# Fitting a helical minibinder to a NifU family protein

A surface that mixes exposed rings and aliphatic groups with charged side chains asks two things of a binder: to cover the nonpolar patches, and to make up for the water it strips from polar groups. This site, formed by strands and a helix of a NifU family protein from Cryobacterium, poses that problem for a 63-residue minibinder. All structures and binding effects described here come from a predictive model, not from experiment.

Target sequence: MIPLHPEAVHDRPEALRWAMPPGSLGFTGAVRSAPGDLGRLLDTGVLTGLTVGAGSVTTCLSATCSWSSEGAAVRSALHAALENPAEWVPAVAGTPGTRDADLAVAARTVLSGRVGDFIRSHGGVVELVSAHDEVVTVRLTGSCSGCPAVGFTLHARVERALRDLHPGLRSLVAV

Starting binder: SKRERRKLMRELVFTLALLMKEKGLTEEELRKKVRFTAEVLMGDDSDEFVEEMFQKVMEKIAQ

Predicted complex (target, then binder):
Amino acid sequence: MIPLHPEAVHDRPEALRWAMPPGSLGFTGAVRSAPGDLGRLLDTGVLTGLTVGAGSVTTCLSATCSWSSEGAAVRSALHAALENPAEWVPAVAGTPGTRDADLAVAARTVLSGRVGDFIRSHGGVVELVSAHDEVVTVRLTGSCSGCPAVGFTLHARVERALRDLHPGLRSLVAV
Amino acid sequence: SKRERRKLMRELVFTLALLMKEKGLTEEELRKKVRFTAEVLMGDDSDEFVEEMFQKVMEKIAQ
């Protein structure tokens, strides 16, 4: 059984990010279709979005559903779908609203992963402020914010990791 | 069903125990994750259920 850890997505109560071992799927980005019950949840609109990150999958619920009622079923469907990674079909470039959601998922993936761990290990705090129109805004605070050279290096690392996950990224802004 | 719910509980307890060992979570951090997991995957965030689940995770870690 692949361990799946649900994590809240900041300011997106409709979304859960499922942290999982890296390399479970052969692509990143939005998903057009998925196998089995996961695909059925997309087709019926229970899930309005499904996005693959480097070490996570993010699921967005319809506004008419709740995680307390759908969470177990979504988890089971995701477990089953991950047994057939080749059957996942990545989306062609998404709609504008989907792009902002994809960008936010990519940003949170980077900030919760190795780059974020590096920031936190140096006494820094990094927060996602916004993800819109291919621009990601983060806030860096703590011991990292007091050194321009460290701040510049962290900005470059975050931006590179973001661009690896979301090639359409225009810029990363630190506030 | 009660059987499916018990199986889910067992799987979640195992997953949370792995997370604590891998990330080195404090007990406070683990309690927050247990409450979140209980709410979104078990549909129950009552203090009694959260504490029951937390104790099961701690027991699993000790094994």
């Amino acid at each position: 059984m692949i361990p799946l850890h649900p994590e809240a997505v900041h300011d997106r109560p409709e979304a859960l990010r499922w942290a999982m071992p890296p390399g479970s799927l052969g692509f990143t980005g939005a998903v057009r279709s998925a196998p089995g019950d996961l695909g059925r949840l997309l087709d019926t609109g229970v899930l309005t979005g499904l996005t693959v990150g480097a070490g996570s999958v993010t699921t967005c619920l319809s506004a008419t559903c709740s995680w307390s009622s759908e969470g177990a079923a979504v988890r089971s469907a995701l477990h089953a779908a991950l047994e057939n990674p080749a059957e996942w079909v990545p989306a062609v470039a998404g709609t504008p609203g989907t792009r902002d959601a994809d960008l936010a998922v990519a940003a949170r993936t980077v900030l919760s992963g190795r780059v974020g761990d590096f920031i936190r290990s140096h006494g820094g705090v990094v927060e996602l402020v916004s993800a819109h129109d291919e621009v990601v805004t983060v806030r860096l605070t703590g011991s990292c914010s007091g050194c321009p050279a460290v701040g510049f290096t962290l900005h470059a690392r975050v931006e590179r990791a973001l661009r690896d996950l979301h090639p359409g990224l225009r810029s990363l802004v630190a506030v | 069903s009660k059987r499916e719910r018990r199986k889910l509980m067992r799987e979640l307890v195992f997953t949370l125990a792995l997370l604590m060992k891998e990330k080195g979570l404090t007990e406070e951090e683990l309690r927050k994750k247990v409450r979140f997991t209980a709410e979104v995957l078990m549909g129950d965030d009552s203090d009694e259920f959260v504490e029951e689940m937390f104790q099961k995770v701690m027991e699993k870690i000790a094994q």

On the binder's first helix, Leu8, Glu11 and Leu12 meet the target's helical Arg75, while Thr15 and Leu19 rest against its strand residue His5. On the second, Phe36, Val40 and Leu41 cover a largely nonpolar patch that includes target Pro6, Leu16, Trp18 and Trp67. Every change is made in the binder and compared with the reference, the best design so far.

## Trial 1

Glu11Tyr is disfavored by the calculation. Glu11, on the first helix, forms a salt bridge with target Arg75 and packs against target Met1. The variant has no reliable pose, but tyrosine cannot supply the negative charge, a plausible reason for the setback.

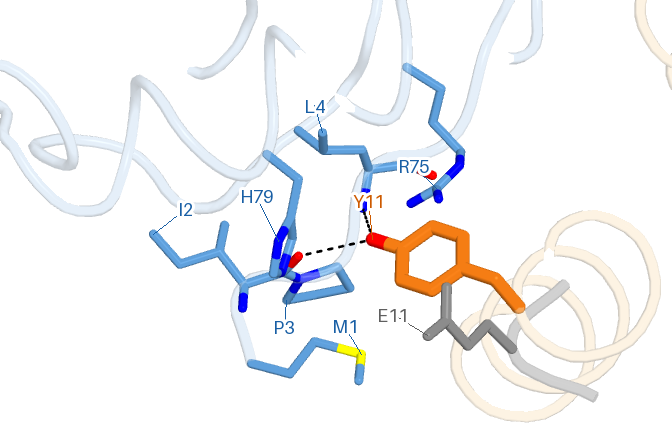
Glu11Tyr near target Met1 and Arg75, with the old side chain gray, the new one orange and target residues blue. Only one of the repeated predictions is pictured each time, with dashes for its possible hydrogen bonds; only those that persist from model to model count as bonds in the text.

## Trial 2

Glu11Gln with Thr15Leu is also disfavored. Glutamine keeps glutamate's shape without its charge, and leucine replaces a small polar group beside target His5 with a larger hydrocarbon. The binder cannot be placed confidently, and either change could be responsible.

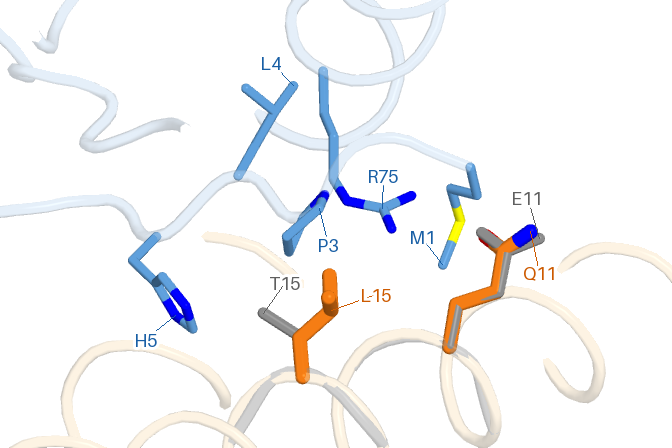
Glu11Gln and Thr15Leu overlaid on the reference pose, near target His5 and Arg75.

## Trial 3

The calculation disfavors Glu11Val, Lys23Asp and Glu39Leu together, and the pose is uncertain. In the reference, Lys23 has no steady contact and Glu39 only grazes target Ser68. Removing the Glu11 salt bridge is the natural suspect, though it is not tested alone here.

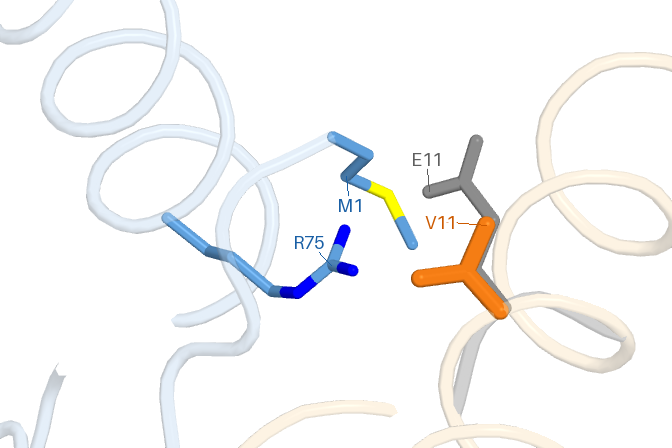
Glu11Val overlaid on the reference pose, beside target Met1 and Arg75.

## Trial 4

Val40Asn is favored by the calculation and becomes the reference. On the second helix, valine packs against target Leu16 and Trp67; asparagine keeps only Trp67, and binder Leu41 loses its contact with target Arg75. These contacts do not explain the gain.

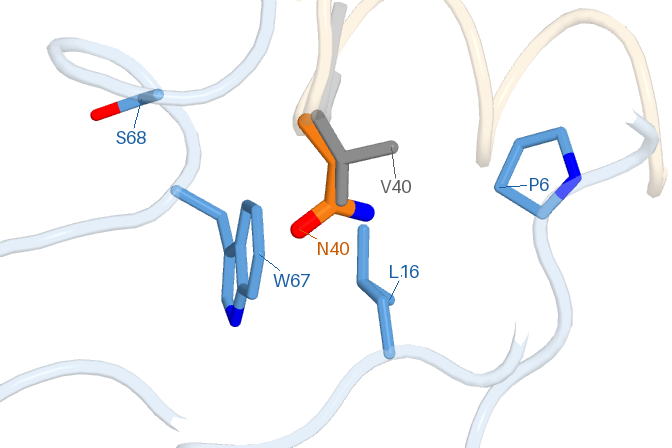
Val40Asn beside target Leu16 and Trp67.

## Trial 5

Thr15Ser with Asn40Ile is strongly disfavored, with no dependable pose. Serine lacks the methyl group of the threonine that rests on target His5, while isoleucine puts a branched hydrocarbon where asparagine meets target Trp67. Their effects cannot be separated.

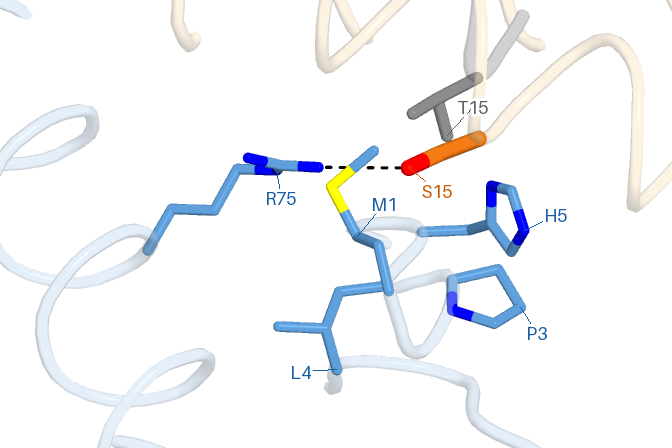
Thr15Ser near target His5 and Arg75.

## Trial 6

Thr15Asp with Asn40Val comes out about level, so the reference stays. Asp15 trades target His5 for packing on Pro3 and a salt bridge with Arg75. Val40 touches target Pro6 and Leu16 as well as Trp67. Since returning to valine undoes a favored change, the aspartate may be compensating.

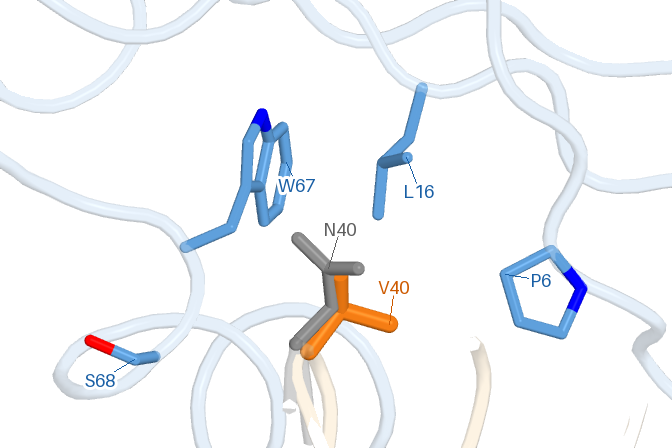
Asn40Val among target Pro6, Leu16 and Trp67.

## Trial 7

The calculation strongly disfavors Leu8Arg with Thr15Ser and finds no convincing pose. Leu8 packs against target Arg75, so an arginine here could bring like charges together. Ser15 has now appeared in two poor variants, however, and may share the blame.

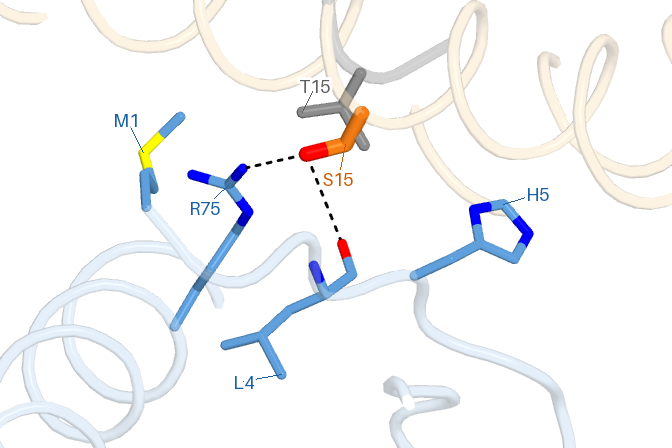
Thr15Ser with target Met1, Leu4, His5 and Arg75.

## Trial 8

Asn40Pro is strongly disfavored. The residue that lay against target Trp67 can no longer be located with confidence. Proline lacks a backbone amide hydrogen and restricts the chain, so it probably distorts this part of the second helix.

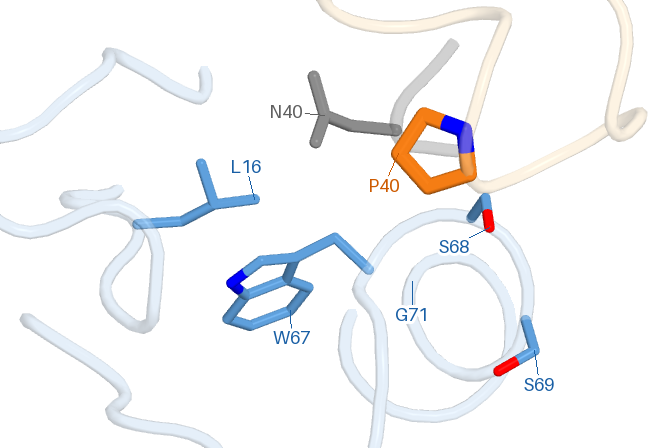
Asn40Pro overlaid on the reference pose, near target Leu16, Trp67 and Ser68.

## Trial 9

Glu11His, Leu12Asp and Leu41Arg together are strongly disfavored and leave the pose unresolved. Histidine removes the acid paired with target Arg75, and aspartate replaces a leucine that packs on that same arginine. Arg41 brings charge to a position that covers target Pro6, Trp18 and Gly71. Any of these could be costly.

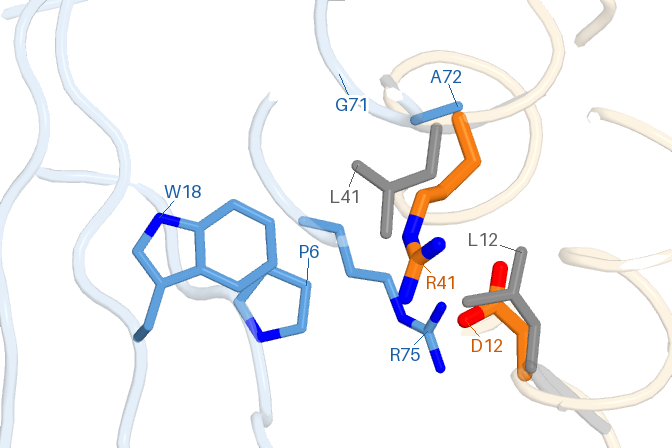
Leu12Asp and Leu41Arg overlaid on the reference pose, near target Trp18 and Arg75.

## Trial 10

Leu18Met with Glu39Gln makes little difference to the calculation and is not kept. On the first helix, methionine packs against target Pro3, which leucine only brushes. Gln39, like the glutamate, just reaches target Ser68. Both positions seem peripheral enough to tolerate conservative changes.

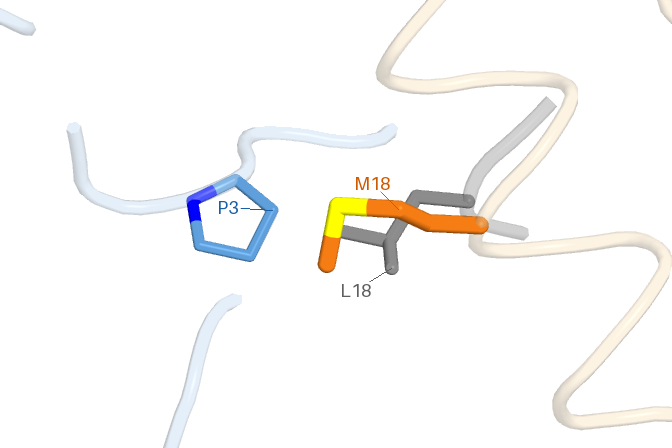
Leu18Met beside target Pro3.

## Trial 11

Phe14Tyr, Thr15Asp and Glu39Leu are strongly favored as a set, and all three enter the reference. Tyr14 loses the phenylalanine's packing on target Met1, and Leu39 still only skims target Ser68. Asp15 again leaves target His5 to pack on Pro3 and pair with Arg75, this time with Asn40 in place.

A second carboxylate suits arginine, whose guanidinium can engage several acceptors. That makes Asp15 an attractive explanation, consistent with trial 6, but no variant isolates it.

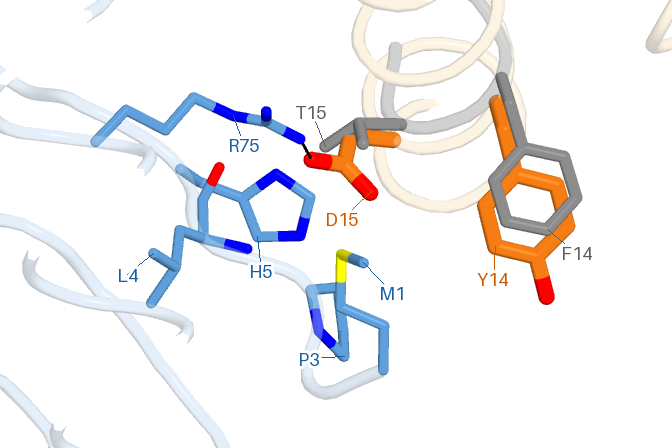
Phe14Tyr and Thr15Asp near target Met1, Pro3, His5 and Arg75.

## Trial 12

The calculation favors Leu18Glu with Thr37Tyr, and both are carried forward. Thr37, on the second helix, scarcely reaches target Pro6; tyrosine packs against it and hydrogen-bonds to target His5. Its ring and hydroxyl suit a strand that offers nonpolar and polar groups side by side.

Meanwhile, target Pro3 loses its packing with binder positions 15 and 18, and Glu18 has no steady partner. The new contacts point to tyrosine, although glutamate could contribute indirectly.

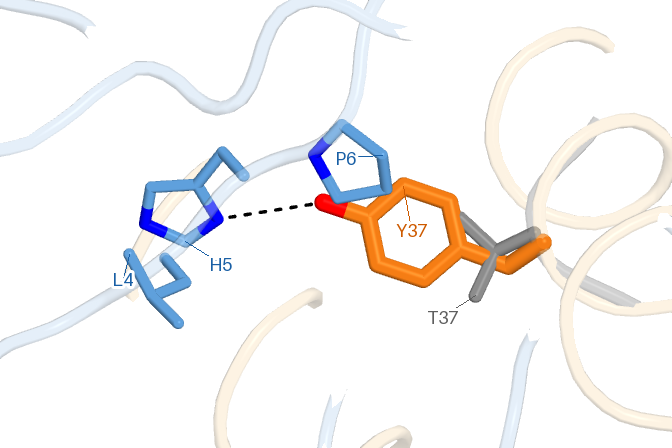
Thr37Tyr beside target His5 and Pro6.

## Trial 13

Leu12Thr alone is strongly disfavored, and no trustworthy pose remains. Leu12 packs against target Arg75, whose methylenes and flat guanidinium face offer surface for a hydrocarbon. Threonine is shorter, more polar and less suited to a helix, so it may weaken both that packing and its support.

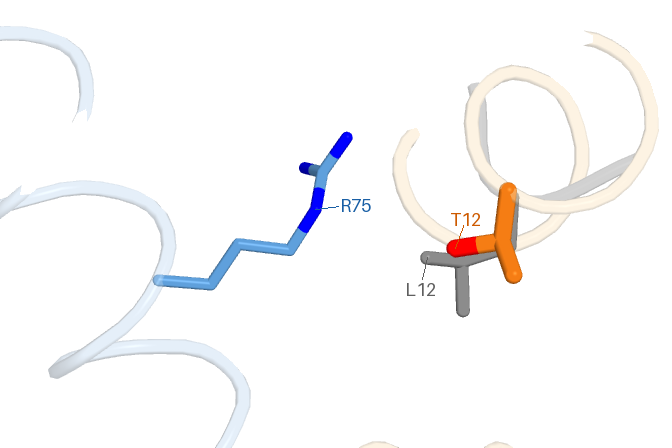
Leu12Thr overlaid on the reference pose, beside target Arg75.

## Trial 14

Combining Leu12Gln, Asp15Ser and Leu41Val is strongly disfavored by the calculation. Gln12 hardly touches target Arg75, Ser15 gives up the salt bridge for glancing contacts, and binder Leu8 shifts from Arg75 to target Ala72.

Val41 keeps target Trp18, loses Pro6 and Gly71, and gains packing on Arg75 and a backbone hydrogen bond with Ala72. These additions apparently fail to offset the losses, though no single change can be blamed.

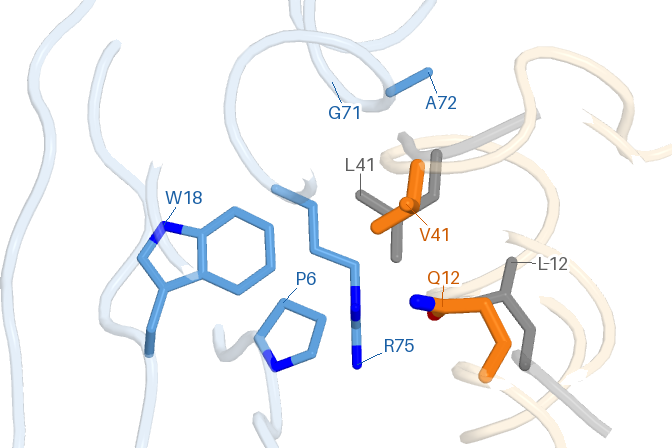
Leu12Gln and Leu41Val near target Trp18, Ala72 and Arg75.

## Trial 15

Phe36Gly is strongly disfavored. The phenylalanine spans target Pro6, Glu7, Ala8 and Leu16, and without it the binder has no clear placement. Glycine removes that whole packing surface and may also loosen the second helix.

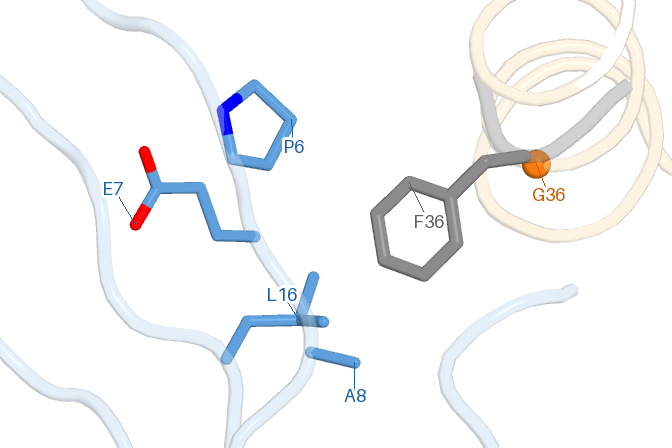
Phe36Gly overlaid on the reference pose, with target Pro6, Glu7, Ala8 and Leu16.

## Trial 16

The calculation strongly disfavors Leu8Phe, Tyr37Asn and Asn40Met together. Phe8 packs on target Ala72 instead of Arg75, and binder Leu12 loses Arg75 too. Asn37 retains target Pro6 but not the hydrogen bond to His5.

Met40 stays on target Trp67 and adds a backbone hydrogen bond with Ser68, while binder Asp15 and Glu18 now pack on target Pro3. As in trial 14, the fresh contacts seem a poor exchange for the packing around Arg75.

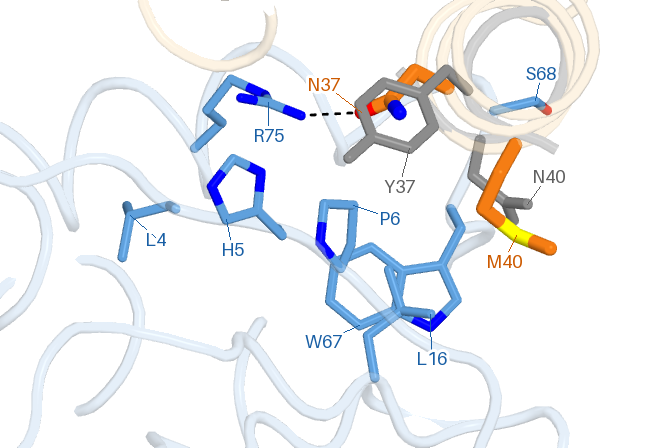
Tyr37Asn and Asn40Met near target His5, Pro6, Trp67 and Ser68.

## The resulting design

The best design is the one from trial 12, carrying Phe14Tyr, Thr15Asp, Leu18Glu, Thr37Tyr, Glu39Leu and Val40Asn. It is strongly favored over the start, and its interface is predicted with confidence.

Final binder: SKRERRKLMRELVYDLAELMKEKGLTEEELRKKVRFYALNLMGDDSDEFVEEMFQKVMEKIAQ

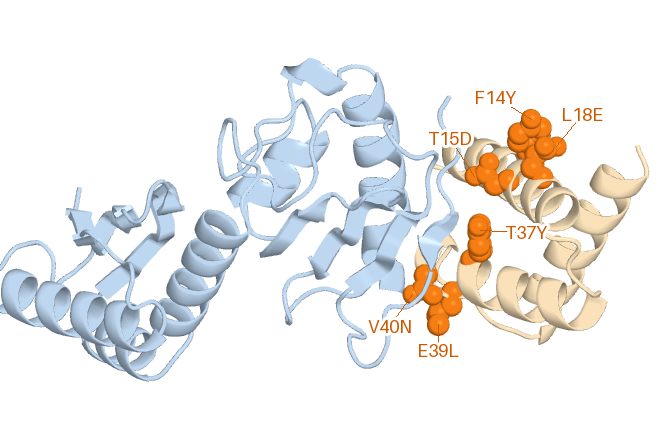
The final complex, with the target pale blue, the binder pale orange and side chains that differ from the start as orange spheres.

## What this target wants

The predictions favor surrounding target Arg75 with both acid and hydrocarbon from the first helix: Glu11 and Asp15 for salt bridges, Leu8 and Leu12 for packing. Binder Leu19 rests against target His5.

On the second helix, they favor a large ring at 36 over target Pro6 and Leu16, and a tyrosine at 37 that reaches Pro6 and hydrogen-bonds to His5. The small amide of Asn40 suits the spot beside target Trp67, and Leu41 covers Pro6, Trp18 and Gly71. Support for the choices at 8, 15, 37 and 41 comes only from combined changes. Positions 14, 18 and 39 make little direct contact in the final model.

The predictions argue against removing the charge at 11, putting polar residues at 12, stripping the ring from 36 or placing proline at 40. Arginine at 8 or 41 and serine at 15 also warrant caution, since they appear only in strongly disfavored combinations.